Designing a minibinder against a YwqK family antitoxin

The target is a toxin-antitoxin system YwqK family antitoxin from a Verrucomicrobiales bacterium.

Target sequence: MGFNYYLLLSVLWQAFLFECSSPAESEINSDNQSKLRTNLKNLDIIGDGPDLENPIFVKKNTQTPVSLKVFENYKSGQKKAIGSLKNGKHQGSWFYWYESGEKKCDINFLNGNRHGVWIFWHKNGERKYIGKYSNGKMDGHWIYWHENGNKRFEGSFKEGKMSNGKYWNSKGETVNSLKEAK

Starting binder sequence: MSLEELEKYMDGSPQVGLLLPDEYKEKIKKEYEEHPEDVPESDNIFEQKEIVEKYVNKLYKKFKKEE

All structures and binding effects described here are predicted by computation, and none has been measured.

Our model estimates that Lys8Trp with Lys64Leu leaves binding about the same. Binder Lys8 makes a backbone hydrogen bond to target Lys128 and a salt bridge with target Glu147. Tryptophan keeps the hydrogen bond and trades the salt bridge for contact with target Lys128 and Tyr144, perhaps an even exchange. Leu64 rests against target Pro50, as the lysine does. The starting design remains the incumbent, the best design so far.

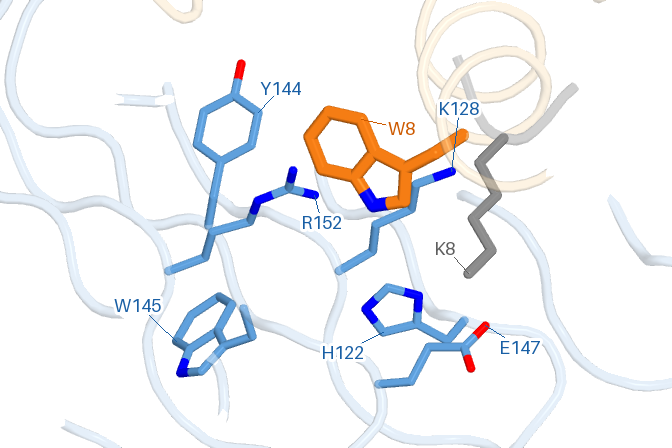
Lys8Trp near target Lys128, Tyr144 and Glu147, with the old side chain gray, the new one orange and target residues blue. Throughout, dashed lines are the polar contacts of just the one model drawn; only those that persist from model to model count as bonds in the text.

When introduced into this binder, Phe46Glu and Lys49Arg are predicted to improve binding. Both lie in helix 4. Lys49 hydrogen bonds to target Tyr129, while arginine's broader head also reaches target Tyr133 and Tyr144, despite the like charge of target Arg114 nearby. Glu46 retains phenylalanine's contacts with target Met138 and Phe157 but gives up Trp142 and Phe153. The added hydrogen bonds may help, but neither change is tested alone. This variant becomes the incumbent.

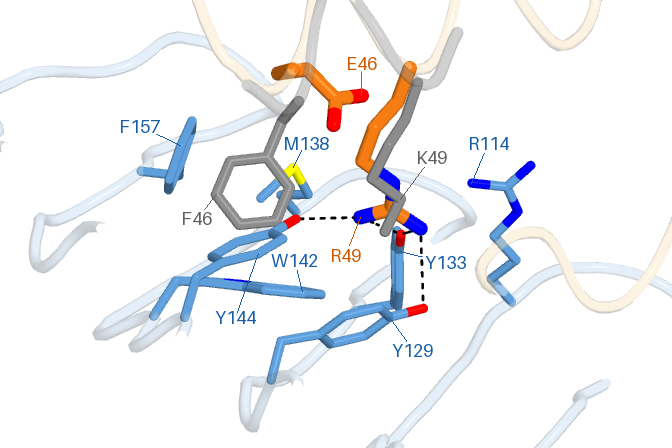
Lys49Arg and Phe46Glu with target Arg114, Tyr129, Tyr133, Met138, Tyr144 and Phe157.

Now the Asn44Ile and Ile45Trp variant versus the incumbent: the variant is expected to bind far more weakly. Binder Asn44, in a loop, only grazes the target, but Ile45 nestles against target Tyr144, Phe153 and Leu178 and bonds through its backbone to Tyr167. The variant cannot be placed reliably on the target, so there are no new contacts to read. Tryptophan may be too large for the space isoleucine fills. The incumbent stays.

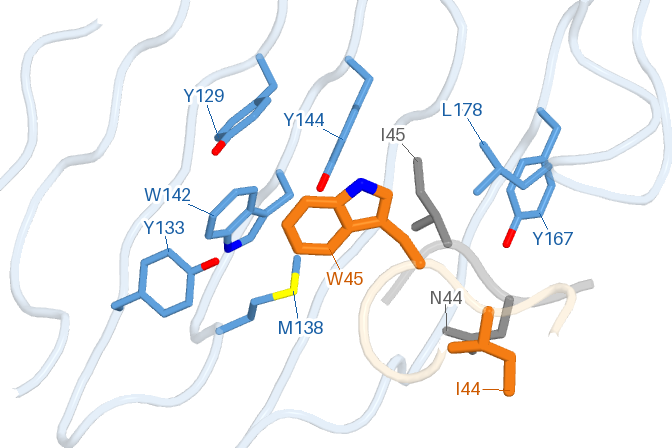
Ile45Trp and Asn44Ile with target Trp142, Tyr144, Tyr167 and Leu178.

Against the target, Glu5Met with Arg49Lys makes for a worse predicted binder. Glu5, in helix 1, forms salt bridges with target Arg152 and Lys182, whereas uncharged methionine finds no lasting partner. Lys49 loses arginine's bonds to the target tyrosines yet remains near target Arg114, so it keeps the likely repulsion without the compensation. Either loss could matter, and both changes are dropped.

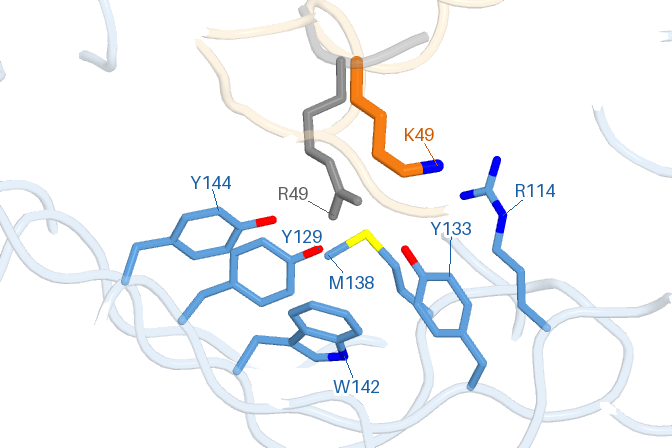
Arg49Lys with target Arg114, Tyr129, Tyr133 and Tyr144.

The model estimates that Asp22Phe with Ser42Gly diminishes binding. Binder Asp22, in helix 3, lies near the like charge of target Glu99. Phenylalanine removes that pairing but makes no stable contact of its own. Loop position 42 only brushes target Leu178 as either serine or glycine. Elsewhere, binder Gln15 loses its hold on target Glu53, Phe109 and Gly112, so the cost may be indirect. The incumbent is unchanged.

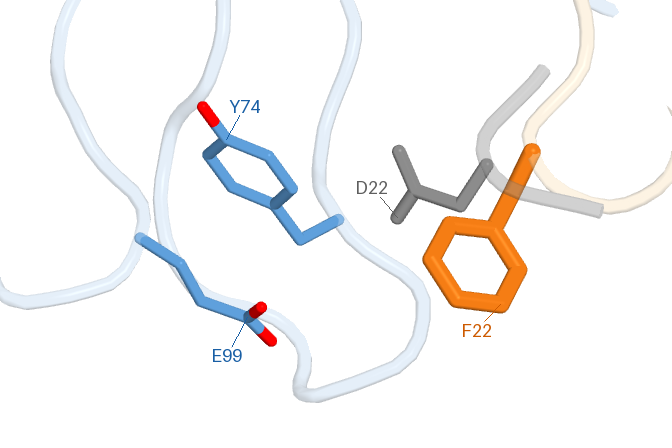
Asp22Phe with target Tyr74 and Glu99.

Placed in this binder, Leu20Lys and Arg49Gln impair predicted binding. Loop residue Leu20 lightly touches target Leu52 and Lys80, and lysine, which would be a poor neighbor for either, makes no consistent contact. Gln49 escapes the charge conflict with target Arg114, but of arginine's tyrosine bonds it keeps only the one to Tyr144. The two effects cannot be separated, and neither change is kept.

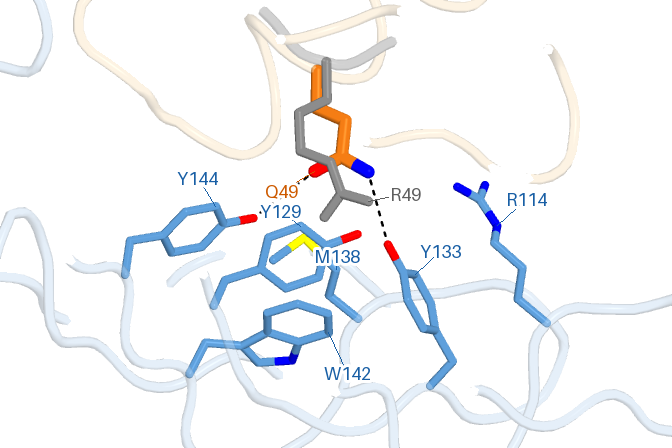
Arg49Gln with target Arg114, Tyr129, Tyr133 and Tyr144.

Compare the Leu18Phe and Glu53Ser variant with the incumbent: the variant is computed to bind more weakly. In helix 2, Leu18 leans on target Tyr96, and phenylalanine extends that contact to Cys105, Ile107 and Phe120. However, serine cannot replace the salt bridge between binder Glu53 and target Arg114, and binder Gln15 again loses its hydrogen bonds. These polar losses may outweigh the extra packing. The incumbent stands.

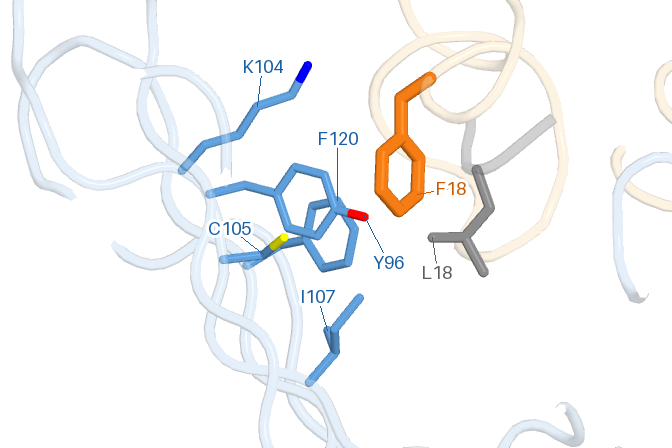
Leu18Phe with target Tyr96, Cys105, Ile107 and Phe120, the old binder laid onto the new pose.

Against this target, Asp11Trp with Asp43His makes for a much worse binder in the model. Asp11, in helix 1, sits at the edge of contact with target Lys104, Phe120 and Lys128. Loop residue Asp43 lies against target Ser177 and Lys179 and makes a backbone hydrogen bond to Tyr167. No dependable binding arrangement emerges for the variant. Each change replaces an acid near a target lysine with a ring, which plausibly harms both charge matching and fit. Both are discarded.

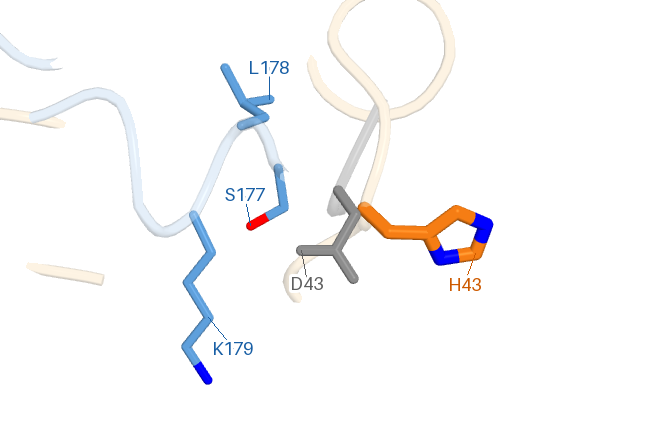
Asp43His with target Ser177, Leu178 and Lys179.

Our model estimates that Glu41Asp with Arg49Val boosts binding. Loop position 41 only skims target Lys179 with either acid. Valine gives up all of arginine's hydrogen bonds and just reaches target Tyr144, so those bonds are evidently dispensable. Removing a positive charge near target Arg114 may help, but glutamine also removes it in a variant that fares worse, so the contacts do not fully explain the gain. This variant is the new incumbent.

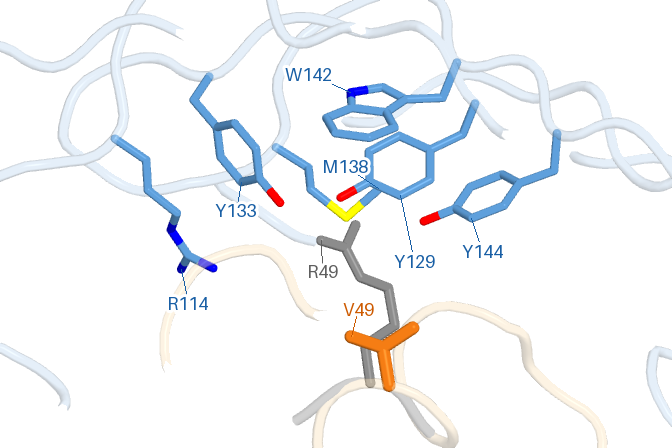
Arg49Val with target Arg114, Tyr129, Tyr133 and Tyr144.

When added to this binder, Leu19Phe and Asp41Glu are expected to improve binding. Leu19, in helix 2, contacts target Leu52, Pro55 and His90. Phenylalanine keeps Leu52 and His90 and exchanges Pro55 for target Glu53 and Phe109, where a broad ring suits the aromatic surface. The restored Glu41, longer than aspartate, now rests on target Lys179 and forms a salt bridge with Lys182. Either could contribute, and both carry forward in the new incumbent.

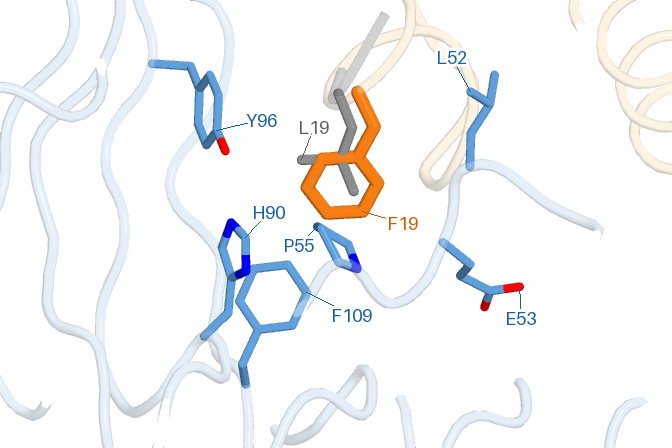
Leu19Phe with target Leu52, Glu53, Pro55, His90 and Phe109.

Next, the Tyr9Glu and Tyr60Thr variant versus the incumbent: the variant's predicted binding is far weaker. Binder Tyr9, in helix 1, is marginally in contact with target Arg152 and Leu178, while Tyr60, in helix 4, lies against target Leu52. The model finds no convincing placement for the variant. Such modest contacts hardly explain so large a loss, and the rings may also support the binder's own fold. The incumbent keeps both tyrosines.

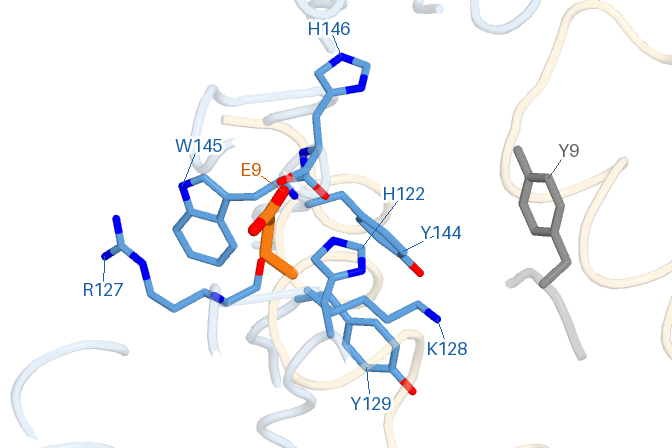
Tyr9Glu with target Lys128, Tyr129 and Tyr144, the variant laid onto the earlier design's pose.

Against the target, Gln48Met with Val49Arg makes for a far worse predicted binder. Position 48 contacts target Leu178 as either glutamine or methionine. Val49 has no persistent target contact, whereas arginine regains hydrogen bonds to target Tyr133 and Tyr144 along with the like charge of Arg114. Meanwhile binder Leu18 loses target Ile107 and Trp118. Arginine appears in both a gain and a loss, so its value may depend on its surroundings, or methionine may be responsible here. Neither change is retained.

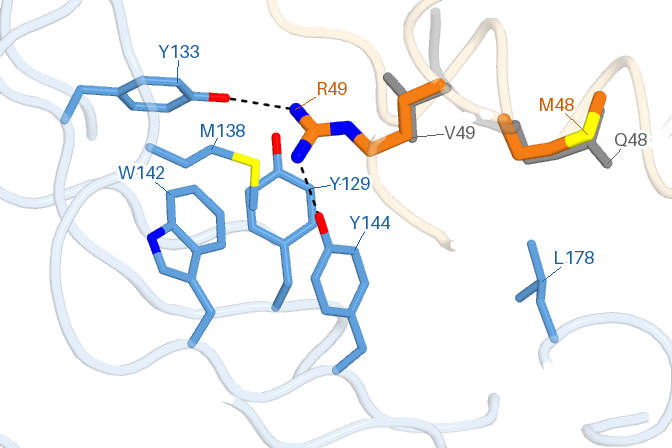
Val49Arg and Gln48Met with target Tyr129, Tyr133, Tyr144 and Leu178.

The model estimates that Asp11Trp with Gly12Ala sharply diminishes binding. Binder Asp11 lies lightly against target Lys104, Phe120 and Lys128, and Gly12 makes a backbone hydrogen bond to target Tyr129, an approach that even a methyl group might obstruct. The variant has no trustworthy bound position. Both variants containing Trp11 end this way, which casts suspicion on the tryptophan without clearing its partners. The incumbent holds.

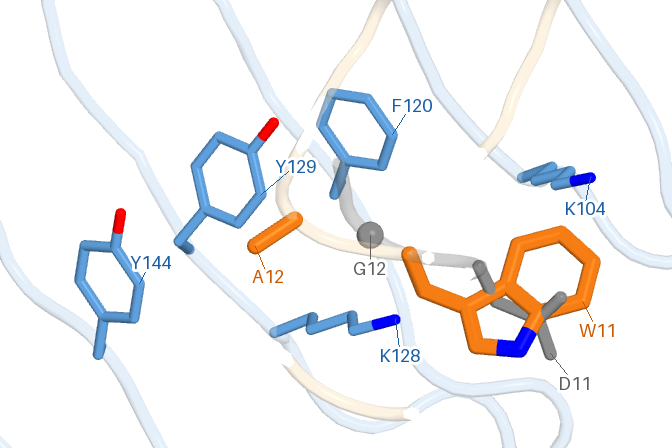
Asp11Trp and Gly12Ala with target Lys104, Phe120, Lys128 and Tyr129.

When introduced together, Tyr32Phe and Asn57Thr improve predicted binding. Position 32, in helix 3, has no regular target contact before or after. Position 57, in helix 4, only grazes the target loop around Pro50 and Leu52 with either side chain. Binder Glu5 switches its salt bridge from target Arg152 to Lys182. These contacts do not explain the gain, which may arise within the binder itself. The variant becomes the incumbent.

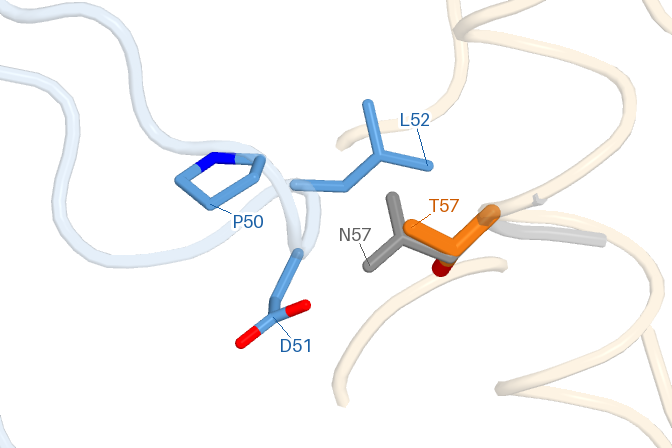
Asn57Thr with target Pro50, Asp51 and Leu52.

Set the Pro14Gly and Gln15Ile variant against the incumbent: the variant is modelled as binding more weakly. Binder Pro14, just before helix 2, fits against target Arg114, Trp118 and Tyr133, while glycine makes only slight contact. Gln15 lies on target Leu52 and Glu53, and isoleucine moves to Phe109 and Arg114. Binder Gly17 also loses its backbone bond to target Lys104. Losing proline's surface and stiffness may let this segment shift. Both changes are dropped.

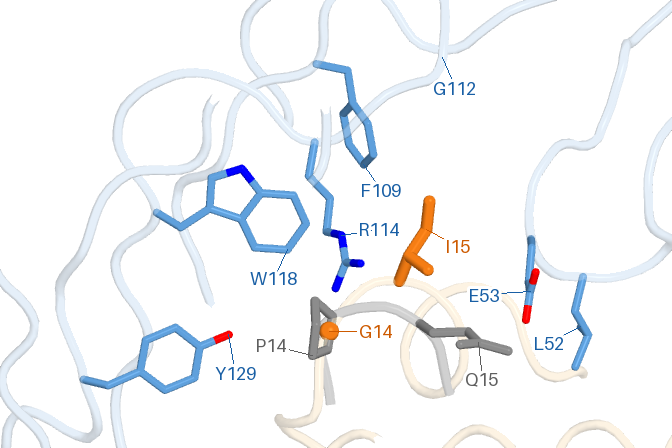
Gln15Ile and Pro14Gly with target Leu52, Glu53, Phe109, Arg114 and Trp118.

Against this target, Gly17Met with Ser42Asp makes for a much worse binder by prediction. Gly17, in helix 2, makes a backbone hydrogen bond to target Lys104. Methionine replaces it with side-chain contacts to target Tyr96, Lys104, Cys105 and Phe120, but binder Pro14 loses target Tyr133, and binder Gln15 loses target Leu52 and Glu53. The added bulk may displace the helix. Position 42 stays peripheral, near target Leu178 and Lys179, though its share of the loss is unknown. The incumbent remains.

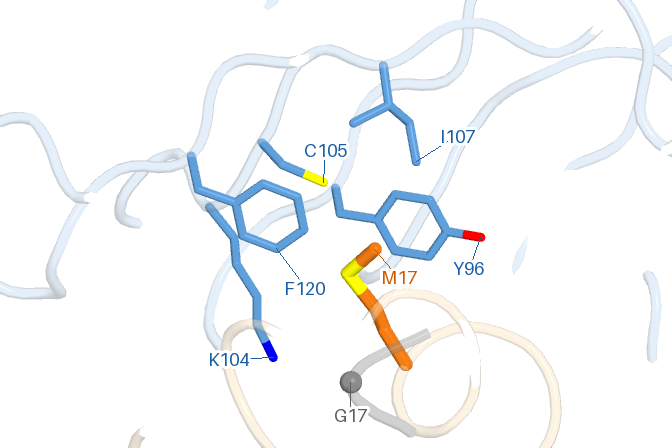
Gly17Met with target Tyr96, Lys104, Cys105 and Phe120.

Our model estimates that Glu41Lys with Lys61Arg greatly diminishes binding. Binder Glu41 contacts target Lys179 and pairs with Lys182, so a lysine here would face like charges. Binder Lys61, in helix 4, rests on target Pro50 and hydrogen bonds to its backbone. The variant yields no reliable complex to inspect. Charge reversal is the likelier cause, though the arginine is not tested separately. Neither change is adopted.

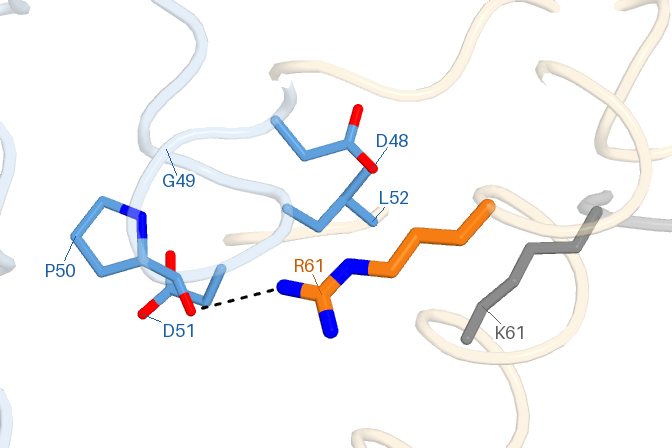
Lys61Arg with target Gly49, Pro50, Asp51 and Leu52.

The best design overall is therefore the incumbent established by Tyr32Phe and Asn57Thr. It differs from the start by Leu19Phe, Tyr32Phe, Phe46Glu, Lys49Val and Asn57Thr, and it is predicted to bind far better, with a confidently modelled interface.

Final binder sequence: MSLEELEKYMDGSPQVGLFLPDEYKEKIKKEFEEHPEDVPESDNIEEQVEIVEKYVTKLYKKFKKEE

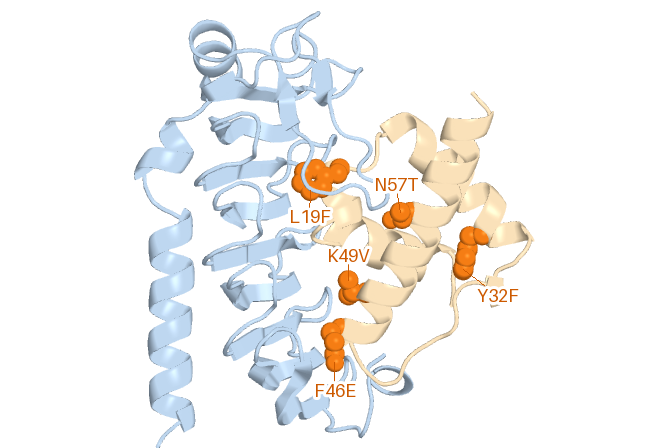
The final complex, with the target pale blue, the binder pale orange and side chains that differ from the start as orange spheres.

Because every variant combines changes, what the predictions favor at any one position is an inference. They favor nonpolar side chains on the target's hydrophobic patches: binder Pro14 and Leu18 around target Trp118, Phe19 against target Leu52, His90 and Phe109, and Ile45 against target Tyr144, Phe153 and Leu178. Binder Tyr60 adds contact with target Leu52, and Tyr9 hydrogen bonds to target Arg152. Glycine is favored at binder positions 12 and 17, where the backbone bonds to target Tyr129 and Lys104.

Around these patches, the predictions favor complementary charge. Binder Glu5, Glu41 and Asp43 meet target Lys179 or Lys182, binder Asp22 meets target Lys80, and binder Lys8 meets target Glu147. Binder Glu53 is also worth retaining, though its earlier salt bridge with target Arg114 is absent from the final model. At binder position 49 the best design carries a small, neutral valine, and position 46 accommodates glutamate.

The predictions argue against tryptophan at binder positions 11 and 45, added bulk at 12 and 17, positive charge at 41, and removing the rings at 9, 14 and 60. They also caution against pursuing contact for its own sake, since larger side chains at 17 and 18 touch more of the target in variants expected to bind less well.